User: The target is a DUF3310 domain-containing protein from an unclassified Mesorhizobium, possibly just one domain of it: MTSKQESKWTAFAAKVAAHIRDYVIPQYGDEGEEPAQEYDARDCVEQSKRYLARFGKSQRPGEEHRDLLKAAHWIQKAFDRLPEKRNG

The starting antibody Fv, with each chain numbered sequentially, is: VH: EVQLVESGGGVVQPGGSLRLSCVASGFTFSNSSMNWVRQAPGKGLEWVAFVKHGGNKKYYAESVRGRFTISRDDSKNTVFLQMDSLRPEDTAIYYCAKEPEFLPYGGPFLYLDHWGQGTLVTVSS VL: QSALTQPASVSGSPGQSITISCTGTTSDLGEENDVSWYQQHPGKAPKAIIFDDDMRPSGISNRFSGSKFGNTASLTISGLQAEDEADYYCAAHLPNFRTLFGGGTKVTVL

The two are predicted to dock like this:
């Protein structure tokens, strides 16, 4: 049985994955090929903050959803680039 | 009021060196990444070099890599461009340009929000 | 070359709208890269007029608008005025901390 909160996260994660498949991979390639591989975890957090700061300021409909998807992807990159030692 | 004032341009022979300075005021310099952008006479803009806020990441256009060095001194609100092994094709107006301040609660996207007036570098024999 | 491609010139009459295109590769102009636009009057430093594809810095007229679709960014100037006569450059902000400029477009007001 999947809780309501877990189901909502799964649906959101599918939208993030679709953004990666449809835009990121065609533009930069997959992990190990992308230009942002030089970014450390702090750089990735800064990128996420940029998209969150943009939220609600774009003149185009739909940009708020795209900003959240981009921010989420950069947060995942930041998480993966932290030291693994005691990440629970 | 944000101001960026470049200096150090001049006439130099091929193979020579120059050091450009850009003194900043009106913003928290240590929170802004800094760029040099050049424009050859009658030509378009060409990005030259970048130094991140905090000063530990630097990047260069391929055309100048190994010859130019960007640096910053946050205590003097100054960014520098050391130009060695100069070539005639380096002849240009060199602009200092800043990115928006990076603030703790987030900041705007990357762009060059303020530019200096430029300093002319002429490399000729 | 890897520069972004802009038309060399665009012209219009006062009060008309004009659009300047900026094209590049998916790597340079895809969804993940932000585009900015710069105006440069003769003998002057460039000035930012658009960032994040479609946002205006404070003090920039709403006659300037930006958009991006596919690998093409566009700058539209509506209500064209004599003071809009200048050179215009697009720039892509690449994820490796680099900036890539277009070749520039001269706008002439007839």
């Amino acid at each position: 049985m999947t809780s309501k909160q877990e189901s909502k996260w799964t649906a959101f994660a599918a939208k993030v994955a679709a953004h990666i498949r449809d835009y990121v991979i065609p533009q930069y390639g997959d992990e190990g090929e992308e230009p942002a591989q030089e970014y450390d975890a702090r750089d990735c957090v800064e990128q996420s903050k940029r998209y969150l700061a943009r939220f609600g300021k774009s003149q185009r409909p739909g940009e708020e959803h795209r900003d959240l998807l981009k921010a989420a992807h950069w947060i995942q990159k930041a998480f993966d680039r932290l030291p693994e030692k005691r990440n629970g | 009021e944000v101001q960026l004032v470049e200096s150090g341009g001049g006439v130099v022979q091929p193979g020579g060196s120059l050091r450009l300075s850009c003194v900043a005021s009106g913003f928290t310099f240590s929170n802004s990444s800094m760029n040099w952008v050049r424009q050859a006479p009658g030509k378009g803009l060409e990005w030259v070099a970048f130094v991140k806020h905090g000063g530990n990441k630097k990047y260069y256009a391929e055309s100048v890599r190994g010859r130019f060095t960007i640096s910053r001194d946050d205590s003097k609100n100054t960014v520098f461009l050391q130009m060695d092994s100069l070539r005639p094709e380096d002849t240009a107006i060199y602009y200092c340009a800043k990115e928006p301040e990076f603030l703790p609660y987030g900041g705007p996207f990357l762009y060059l929000d303020h530019w200096g007036q430029g300093t002319l570098v002429t490399v000729s024999s | 070359q890897s520069a972004l491609t802009q038309p060399a010139s665009v012209s219009g009459s006062p009060g008309q709208s004009i659009t300047i295109s900026c094209t590049g590769t998916t790597s340079d102009l895809g969804e993940e890269n932000d585009v900015s636009w710069y105006q440069q009057h003769p003998g002057k430093a460039p000035k930012a007029i658009i960032f994040d594809d479609d946002m205006r810095p404070s003090g920039i007229s709403n006659r300037f608008s930006g958009s991006k679709f596919g690998n093409t960014a566009s700058l539209t100037i509506s209500g064209l005025q004599a003071e809009d006569e200048a050179d215009y450059y697009c720039a892509a902000h690449l994820p490796n901390f680099r900036t890539l400029f277009g070749g520039g477009t001269k706008v002439t007001v007839l």

Expert: All structures and outcomes here are predictions from a model, untested by experiment.

User: The first step puts lysine in place of heavy Asn56 and serine in place of light Asp54. What happens?

Expert: Asn56 makes no lasting contact, while Asp54 hydrogen-bonds to target Ser58. The pair is computed to be unfavorable, so the starting design remains the baseline. No reliable binding pose emerges, and neither replacement can be singled out.

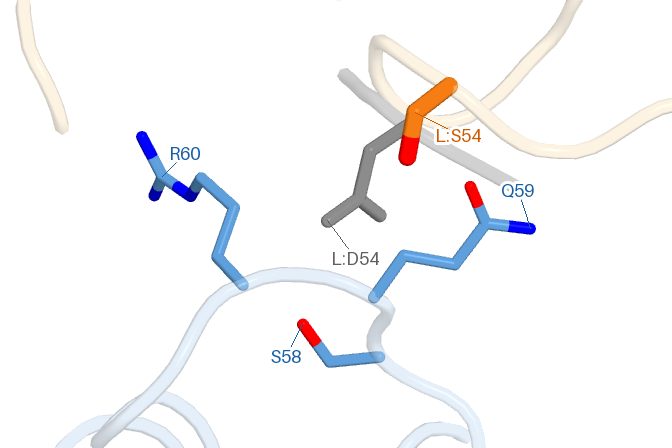
Serine in place of light Asp54 near target Ser58, Gln59 and Arg60, with the old side chain gray, the new one orange and target residues blue. These views use one predicted model apiece and draw its polar contacts as dashes; only those that persist from model to model count as bonds in the text.

User: What about tryptophan in place of heavy Phe109, with isoleucine in place of light Glu32?

Expert: Phe109 grazes target Arg54. Glu32 hydrogen-bonds to target His19, lies against Val24, Gln27 and Tyr28, and bonds to Gln27 through its backbone. Predicted affinity is lower, and both replacements are dropped. The pose is uncertain. Isoleucine cannot make glutamate's side-chain hydrogen bond, but the bulkier tryptophan could also be responsible.

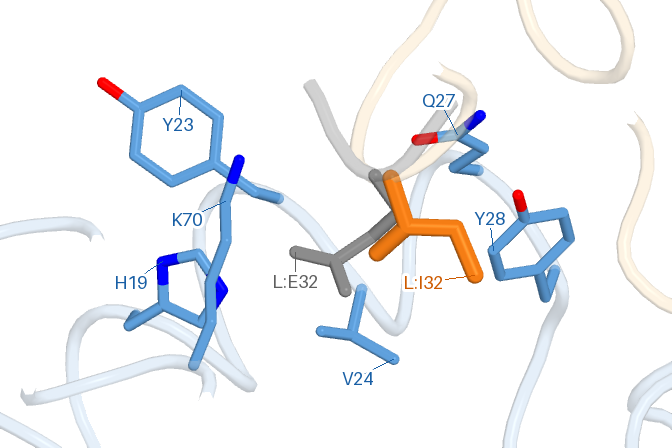
Isoleucine in place of light Glu32, overlaid on the earlier pose near target His19, Val24, Gln27 and Tyr28.

User: And aspartate in place of light Glu31?

Expert: Glu31, in CDR-L1, forms salt bridges with target Arg66 and Lys70, rests against Tyr23 and Lys70, and bonds through its backbone to Gln27 and Lys70. This variant is superior by the score and becomes the baseline. Asp31 keeps the salt bridges, and its backbone now bonds to Gln27 and Tyr28. Neighboring light Glu32 leaves target His19 and Val24 for Tyr51. A shorter acid may let the loop settle differently while preserving the charge pairing.

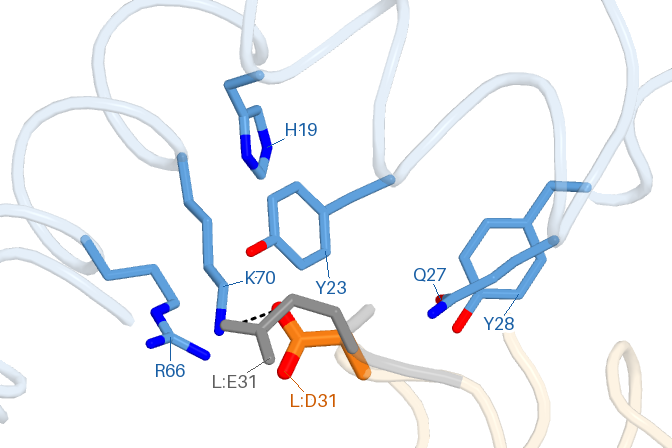
Aspartate in place of light Glu31, with target Tyr23, Gln27, Tyr28, Arg66 and Lys70.

User: How does valine in place of light Gly30 fare?

Expert: Gly30 only brushes target Gln27 and Tyr28. The variant is expected to be a much weaker binder and is set aside. It has no dependable pose. Glycine fits tight spaces and unusual backbone angles, so a side chain here may distort the loop.

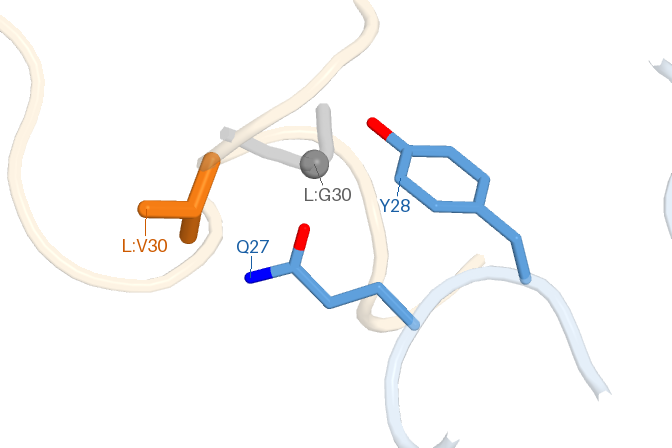
Valine in place of light Gly30, overlaid on the earlier pose beside target Gln27 and Tyr28.

User: What does glutamate in place of heavy Phe109 do?

Expert: In the baseline, this CDR-H3 ring lies against target Arg54. The replacement is computed to be unfavorable, so phenylalanine stays. Glu109 forms no persistent contact, and heavy Tyr59 loses target Glu38. An acid near arginine sounds attractive, but no salt bridge appears, and the phenyl ring probably offers a better surface.

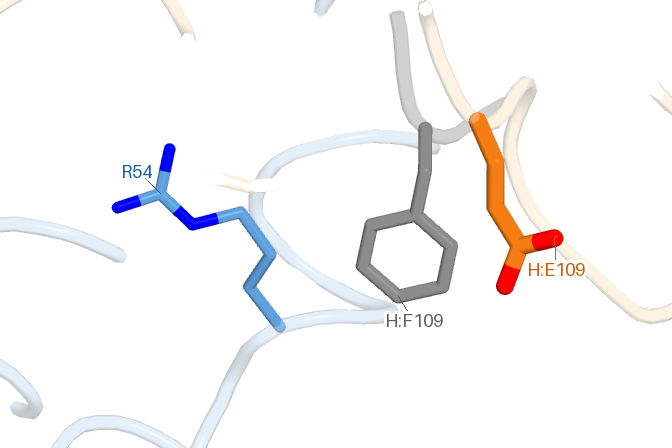
Glutamate in place of heavy Phe109, with target Arg54.

User: Suppose the heavy chain takes leucine in place of Gly106 and glycine in place of Leu110.

Expert: Gly106 skims target Ala53, and Leu110 rests against Arg50. Together the replacements are far inferior by the score and are discarded. The model cannot place the antibody with confidence. Crowding at 106, lost packing at 110 or a reshaped CDR-H3 could each contribute.

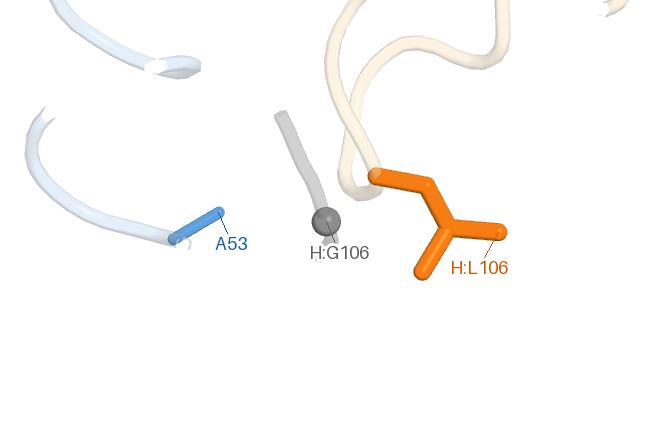
Leucine in place of heavy Gly106, with target Ala53.

User: What about leucine in place of light Pro95?

Expert: Pro95, in CDR-L3, sits against target Tyr28 and Pro35 and shares a backbone hydrogen bond with Ala36. Predicted affinity is much higher, making this the new baseline. Leu95 has the same partners, while light Asp54 slips off target Arg60, so the contacts alone do not explain the gain. Leucine may fill this nonpolar patch better or relax the loop's backbone.

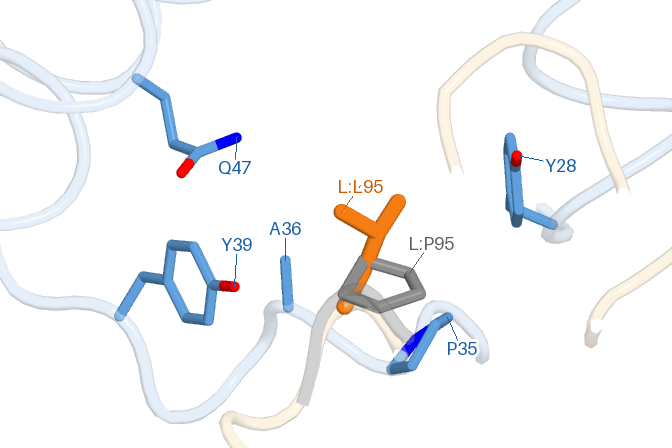
Leucine in place of light Pro95, with target Tyr28, Pro35, Ala36, Tyr39 and Gln47.

User: How about lysine in place of heavy Pro108, together with tryptophan in place of light Glu32?

Expert: Pro108 lies against target Glu46, Lys49 and Arg50. Glu32 now hydrogen-bonds to target Tyr51 and Trp74, touches Tyr28, Tyr51 and Lys70, and bonds through its backbone to Tyr28 and Arg50. The pair is computed to be strongly unfavorable and is not kept. Lys108 retains only Glu46. Trp32 keeps the backbone bonds and touches Val24, Tyr28, His73 and Trp74, but the side-chain hydrogen bonds vanish, as does light Asp31's salt bridge with target Lys70. Those losses may matter, as may putting lysine near basic target residues.

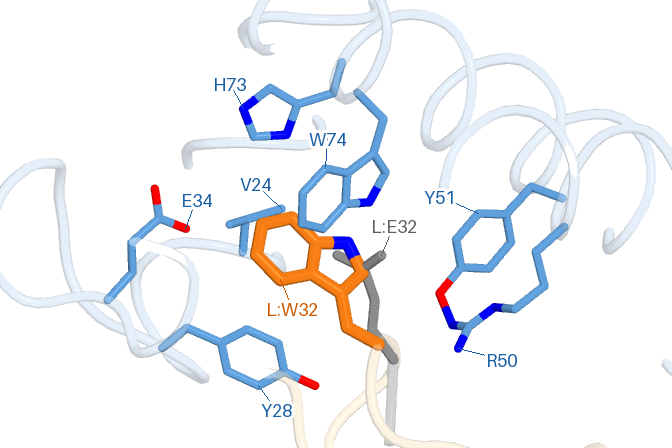
Tryptophan in place of light Glu32, with target Val24, Tyr28, Tyr51, His73 and Trp74.

User: And glutamate in place of light Asn96?

Expert: Asn96 leans on target Pro35. A much weaker binder is expected, so the baseline stands. Glu96 actually adds contacts, touching target Pro35 and Ala36 and hydrogen-bonding with Ala36 and Tyr39. However, light Asp31 and Glu32 lose their backbone bonds to target Tyr28, and heavy Lys57 loses its bond to the backbone of target Glu38. The longer side chain may shift the antibody at the expense of more useful contacts.

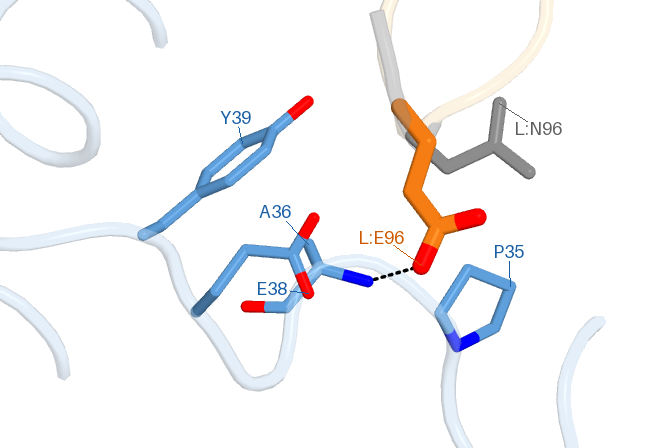
Glutamate in place of light Asn96, with target Pro35, Ala36, Glu38 and Tyr39.

User: What happens with histidine in place of heavy Tyr59?

Expert: Tyr59, in CDR-H2, lies against target Glu38 and hydrogen-bonds to it. Predicted affinity is about the same, and the baseline keeps tyrosine. His59 preserves the hydrogen bond without the packing, suggesting that a smaller ring able to donate a hydrogen bond is enough.

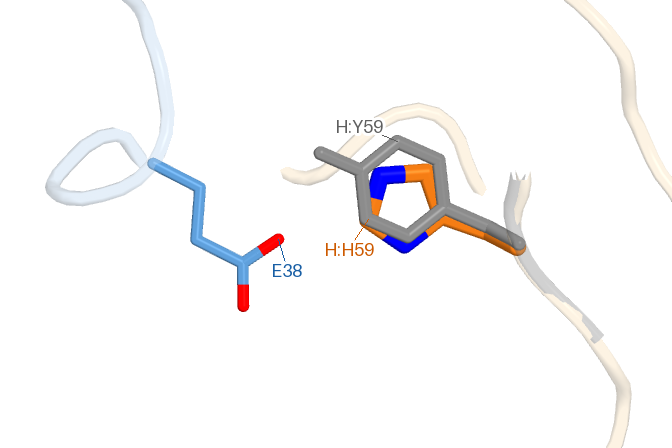
Histidine in place of heavy Tyr59, with target Glu38.

User: What about asparagine in place of light Phe97?

Expert: Phe97 rests against target Tyr39 and Asp43. By the score, the variant is far inferior, and it is dropped. Asn97 hardly reaches Tyr39, and light Asp31 and Glu32 lose their backbone bonds to target Tyr28. A small amide probably cannot supply the ring's broad packing surface.

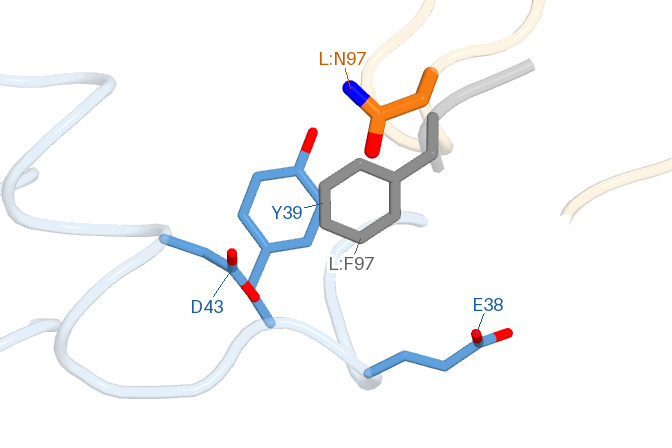
Asparagine in place of light Phe97, with target Glu38, Tyr39 and Asp43.

User: Back in CDR-H2, how does glutamate in place of heavy Tyr59 do?

Expert: The baseline tyrosine still touches and hydrogen-bonds to target Glu38. Predicted affinity is much lower, so tyrosine stays. Glu59 holds no stable contact, and heavy Lys57 loses its bond to the backbone of target Glu38. Unlike tyrosine or histidine, a charged glutamate cannot donate a hydrogen bond, and it likely repels the target's acid.

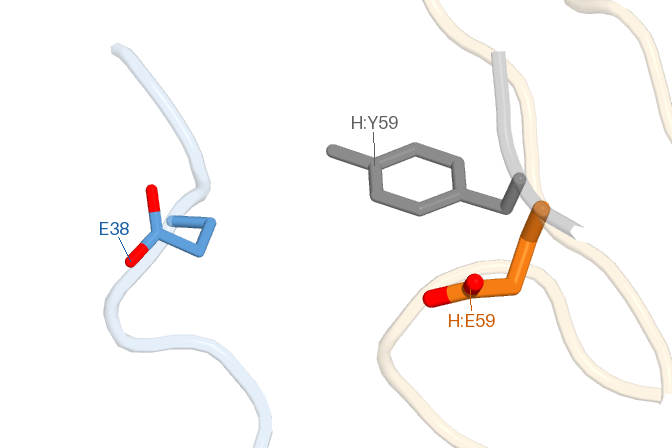
Glutamate in place of heavy Tyr59, with target Glu38.

User: Suppose the light chain takes isoleucine in place of Glu32 and tryptophan in place of Leu94.

Expert: Glu32 sits among target Tyr28, Arg50, Tyr51, Lys70 and Trp74, whereas Leu94 just grazes Tyr39. This combination is computed to be strongly unfavorable and is discarded. No trustworthy pose results. Losing Glu32's polar contacts is a plausible cause, but each of its replacements so far comes with a second change, leaving its share uncertain.

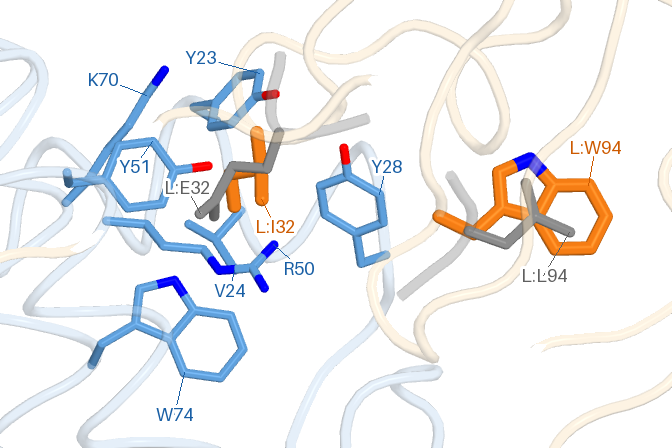
Isoleucine in place of light Glu32 and tryptophan in place of light Leu94, with target Tyr28, Arg50, Tyr51, Lys70 and Trp74.

User: And methionine in place of heavy Lys52?

Expert: Lys52 forms salt bridges with target Asp43 and Glu46. The variant is expected to be a far weaker binder, and lysine is retained. The model finds no convincing pose. Methionine has a similar length but no charge, which suggests that this acidic patch needs a positive partner.

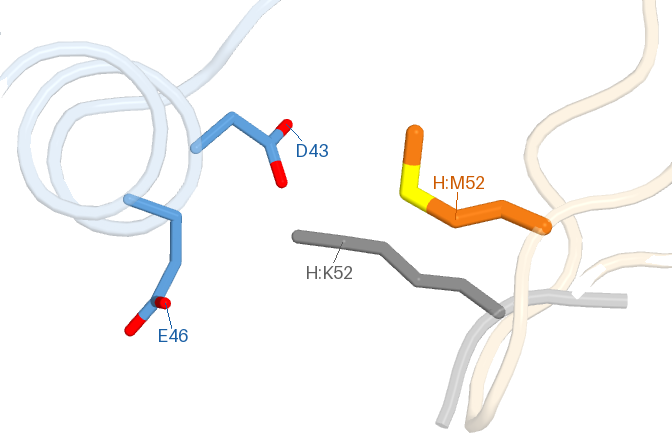
Methionine in place of heavy Lys52, with target Asp43 and Glu46.

User: What does glutamine in place of light Asn96 do?

Expert: Asn96 has its contact with target Pro35. Glutamine is inferior by the score, though less so than glutamate, and is not adopted. Gln96 touches Pro35 and hydrogen-bonds with Pro35 and Tyr39. Meanwhile, light Leu95 loses its bond to target Ala36, and heavy Lys57 and light Arg98 lose their links to target Glu38. Extra length seems disruptive in both variants, and glutamate's charge near Glu38 may add to the cost.

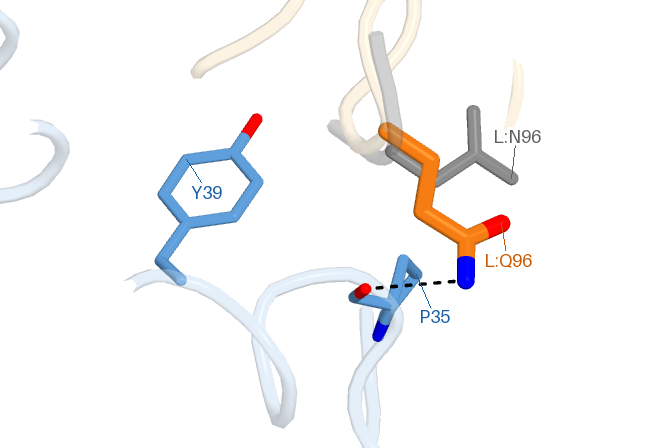
Glutamine in place of light Asn96, with target Pro35 and Tyr39.

User: How about threonine in place of light Asp34?

Expert: Asp34 forms a salt bridge with target Arg50. The replacement is computed to be roughly neutral, so the baseline is unchanged. Thr34 makes no regular contact, while light Asp31 gains one with target Tyr23. The bridge apparently contributes little on balance, perhaps because water competes for both charges.

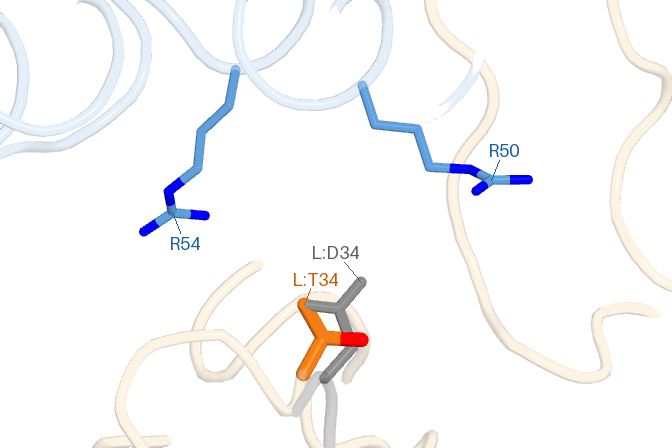
Threonine in place of light Asp34, with target Arg50 and Arg54.

User: And serine in place of light Gly30?

Expert: Gly30 still only skirts target Gln27 and Tyr28. Predicted affinity is far lower, and glycine remains. Ser30 touches and hydrogen-bonds to Tyr28, but light Asn33 loses its packing and hydrogen bonds with that same tyrosine. Taken with the valine result, this suggests that even a small side chain disturbs the loop's fit.

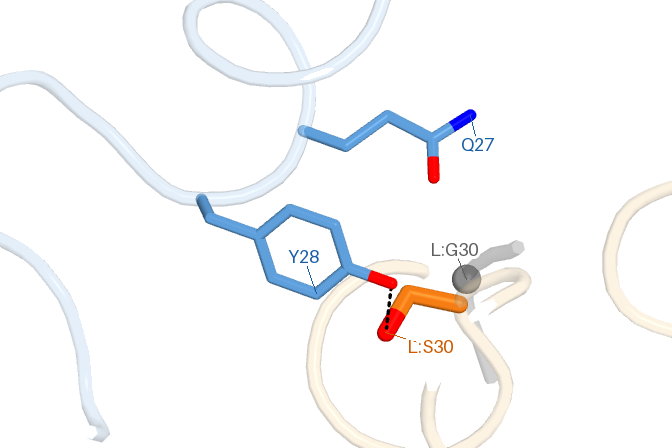
Serine in place of light Gly30, with target Gln27 and Tyr28.

User: What about aspartate in place of heavy Pro104, with tryptophan in place of light Thr99?

Expert: Pro104 brushes target Lys49, and Thr99 has no consistent contact. The pair is expected to give a stronger binder and becomes the baseline. Neither new residue engages the target steadily. Heavy Pro108, however, gains contact with target Ala53 and Arg54, including a backbone hydrogen bond to Arg54, while light Asp34 loses its bridge to target Arg50. The benefit may come indirectly through loop shape, and neither replacement can be credited alone.

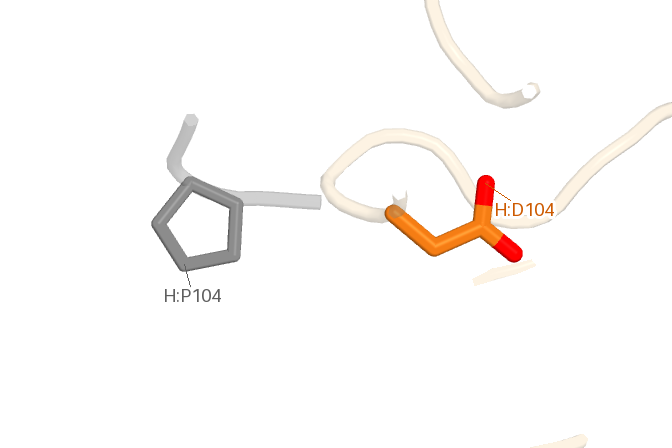
Aspartate in place of heavy Pro104, with the old binder overlaid on the new pose and no target residue near enough to draw.

User: Which design comes out best overall?

Expert: The current baseline, carrying light Asp31, Leu95 and Trp99 and heavy Asp104. Its predicted affinity is much higher than the starting design's, and its interface is modelled with confidence.

Its sequence is: VH: EVQLVESGGGVVQPGGSLRLSCVASGFTFSNSSMNWVRQAPGKGLEWVAFVKHGGNKKYYAESVRGRFTISRDDSKNTVFLQMDSLRPEDTAIYYCAKEPEFLDYGGPFLYLDHWGQGTLVTVSS VL: QSALTQPASVSGSPGQSITISCTGTTSDLGDENDVSWYQQHPGKAPKAIIFDDDMRPSGISNRFSGSKFGNTASLTISGLQAEDEADYYCAAHLLNFRWLFGGGTKVTVL

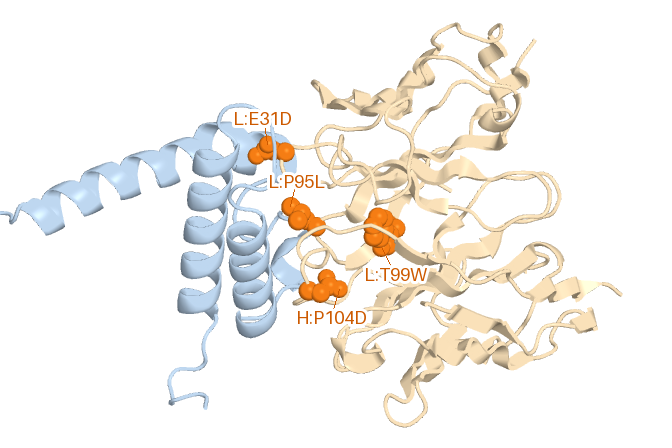
The whole final complex, with the target pale blue, the binder pale orange and side chains that differ from the start as orange spheres.

User: So what does this target want from a binder?

Expert: The predictions favor positive charges and hydrogen-bond donors facing the target's acidic patch of Glu38, Asp40, Asp43 and Glu46. Heavy Lys52 and Lys57, helped by heavy His53 and light Arg98, supply these, and heavy position 59 accepts tyrosine or histidine.

Around target Tyr28 and Lys70, they favor a closely fitted light-chain loop: glycine at 30, the shorter acid at 31, and the hydrogen bonding of Asn33 and probably Glu32. Beside it, light Leu95 covers target Tyr28 and Pro35, compact Asn96 meets Pro35, and aromatic Phe97 covers Tyr39.

Along the target's basic stretch from Lys49 to Lys57, the model favors nonpolar packing from heavy Phe102, Pro108, Phe109 and Leu110. Light Asp52 and Asp54 pair with nearby target arginines, though the salt bridge from light Asp34 appears dispensable.

The predictions argue against removing the charge at heavy 52, placing glutamate at heavy 59 or 109, adding a side chain at light 30, lengthening light 96, or trading the ring at light 97 for a small polar group. They also disfavor new contacts that displace existing ones around target Tyr28 and Glu38.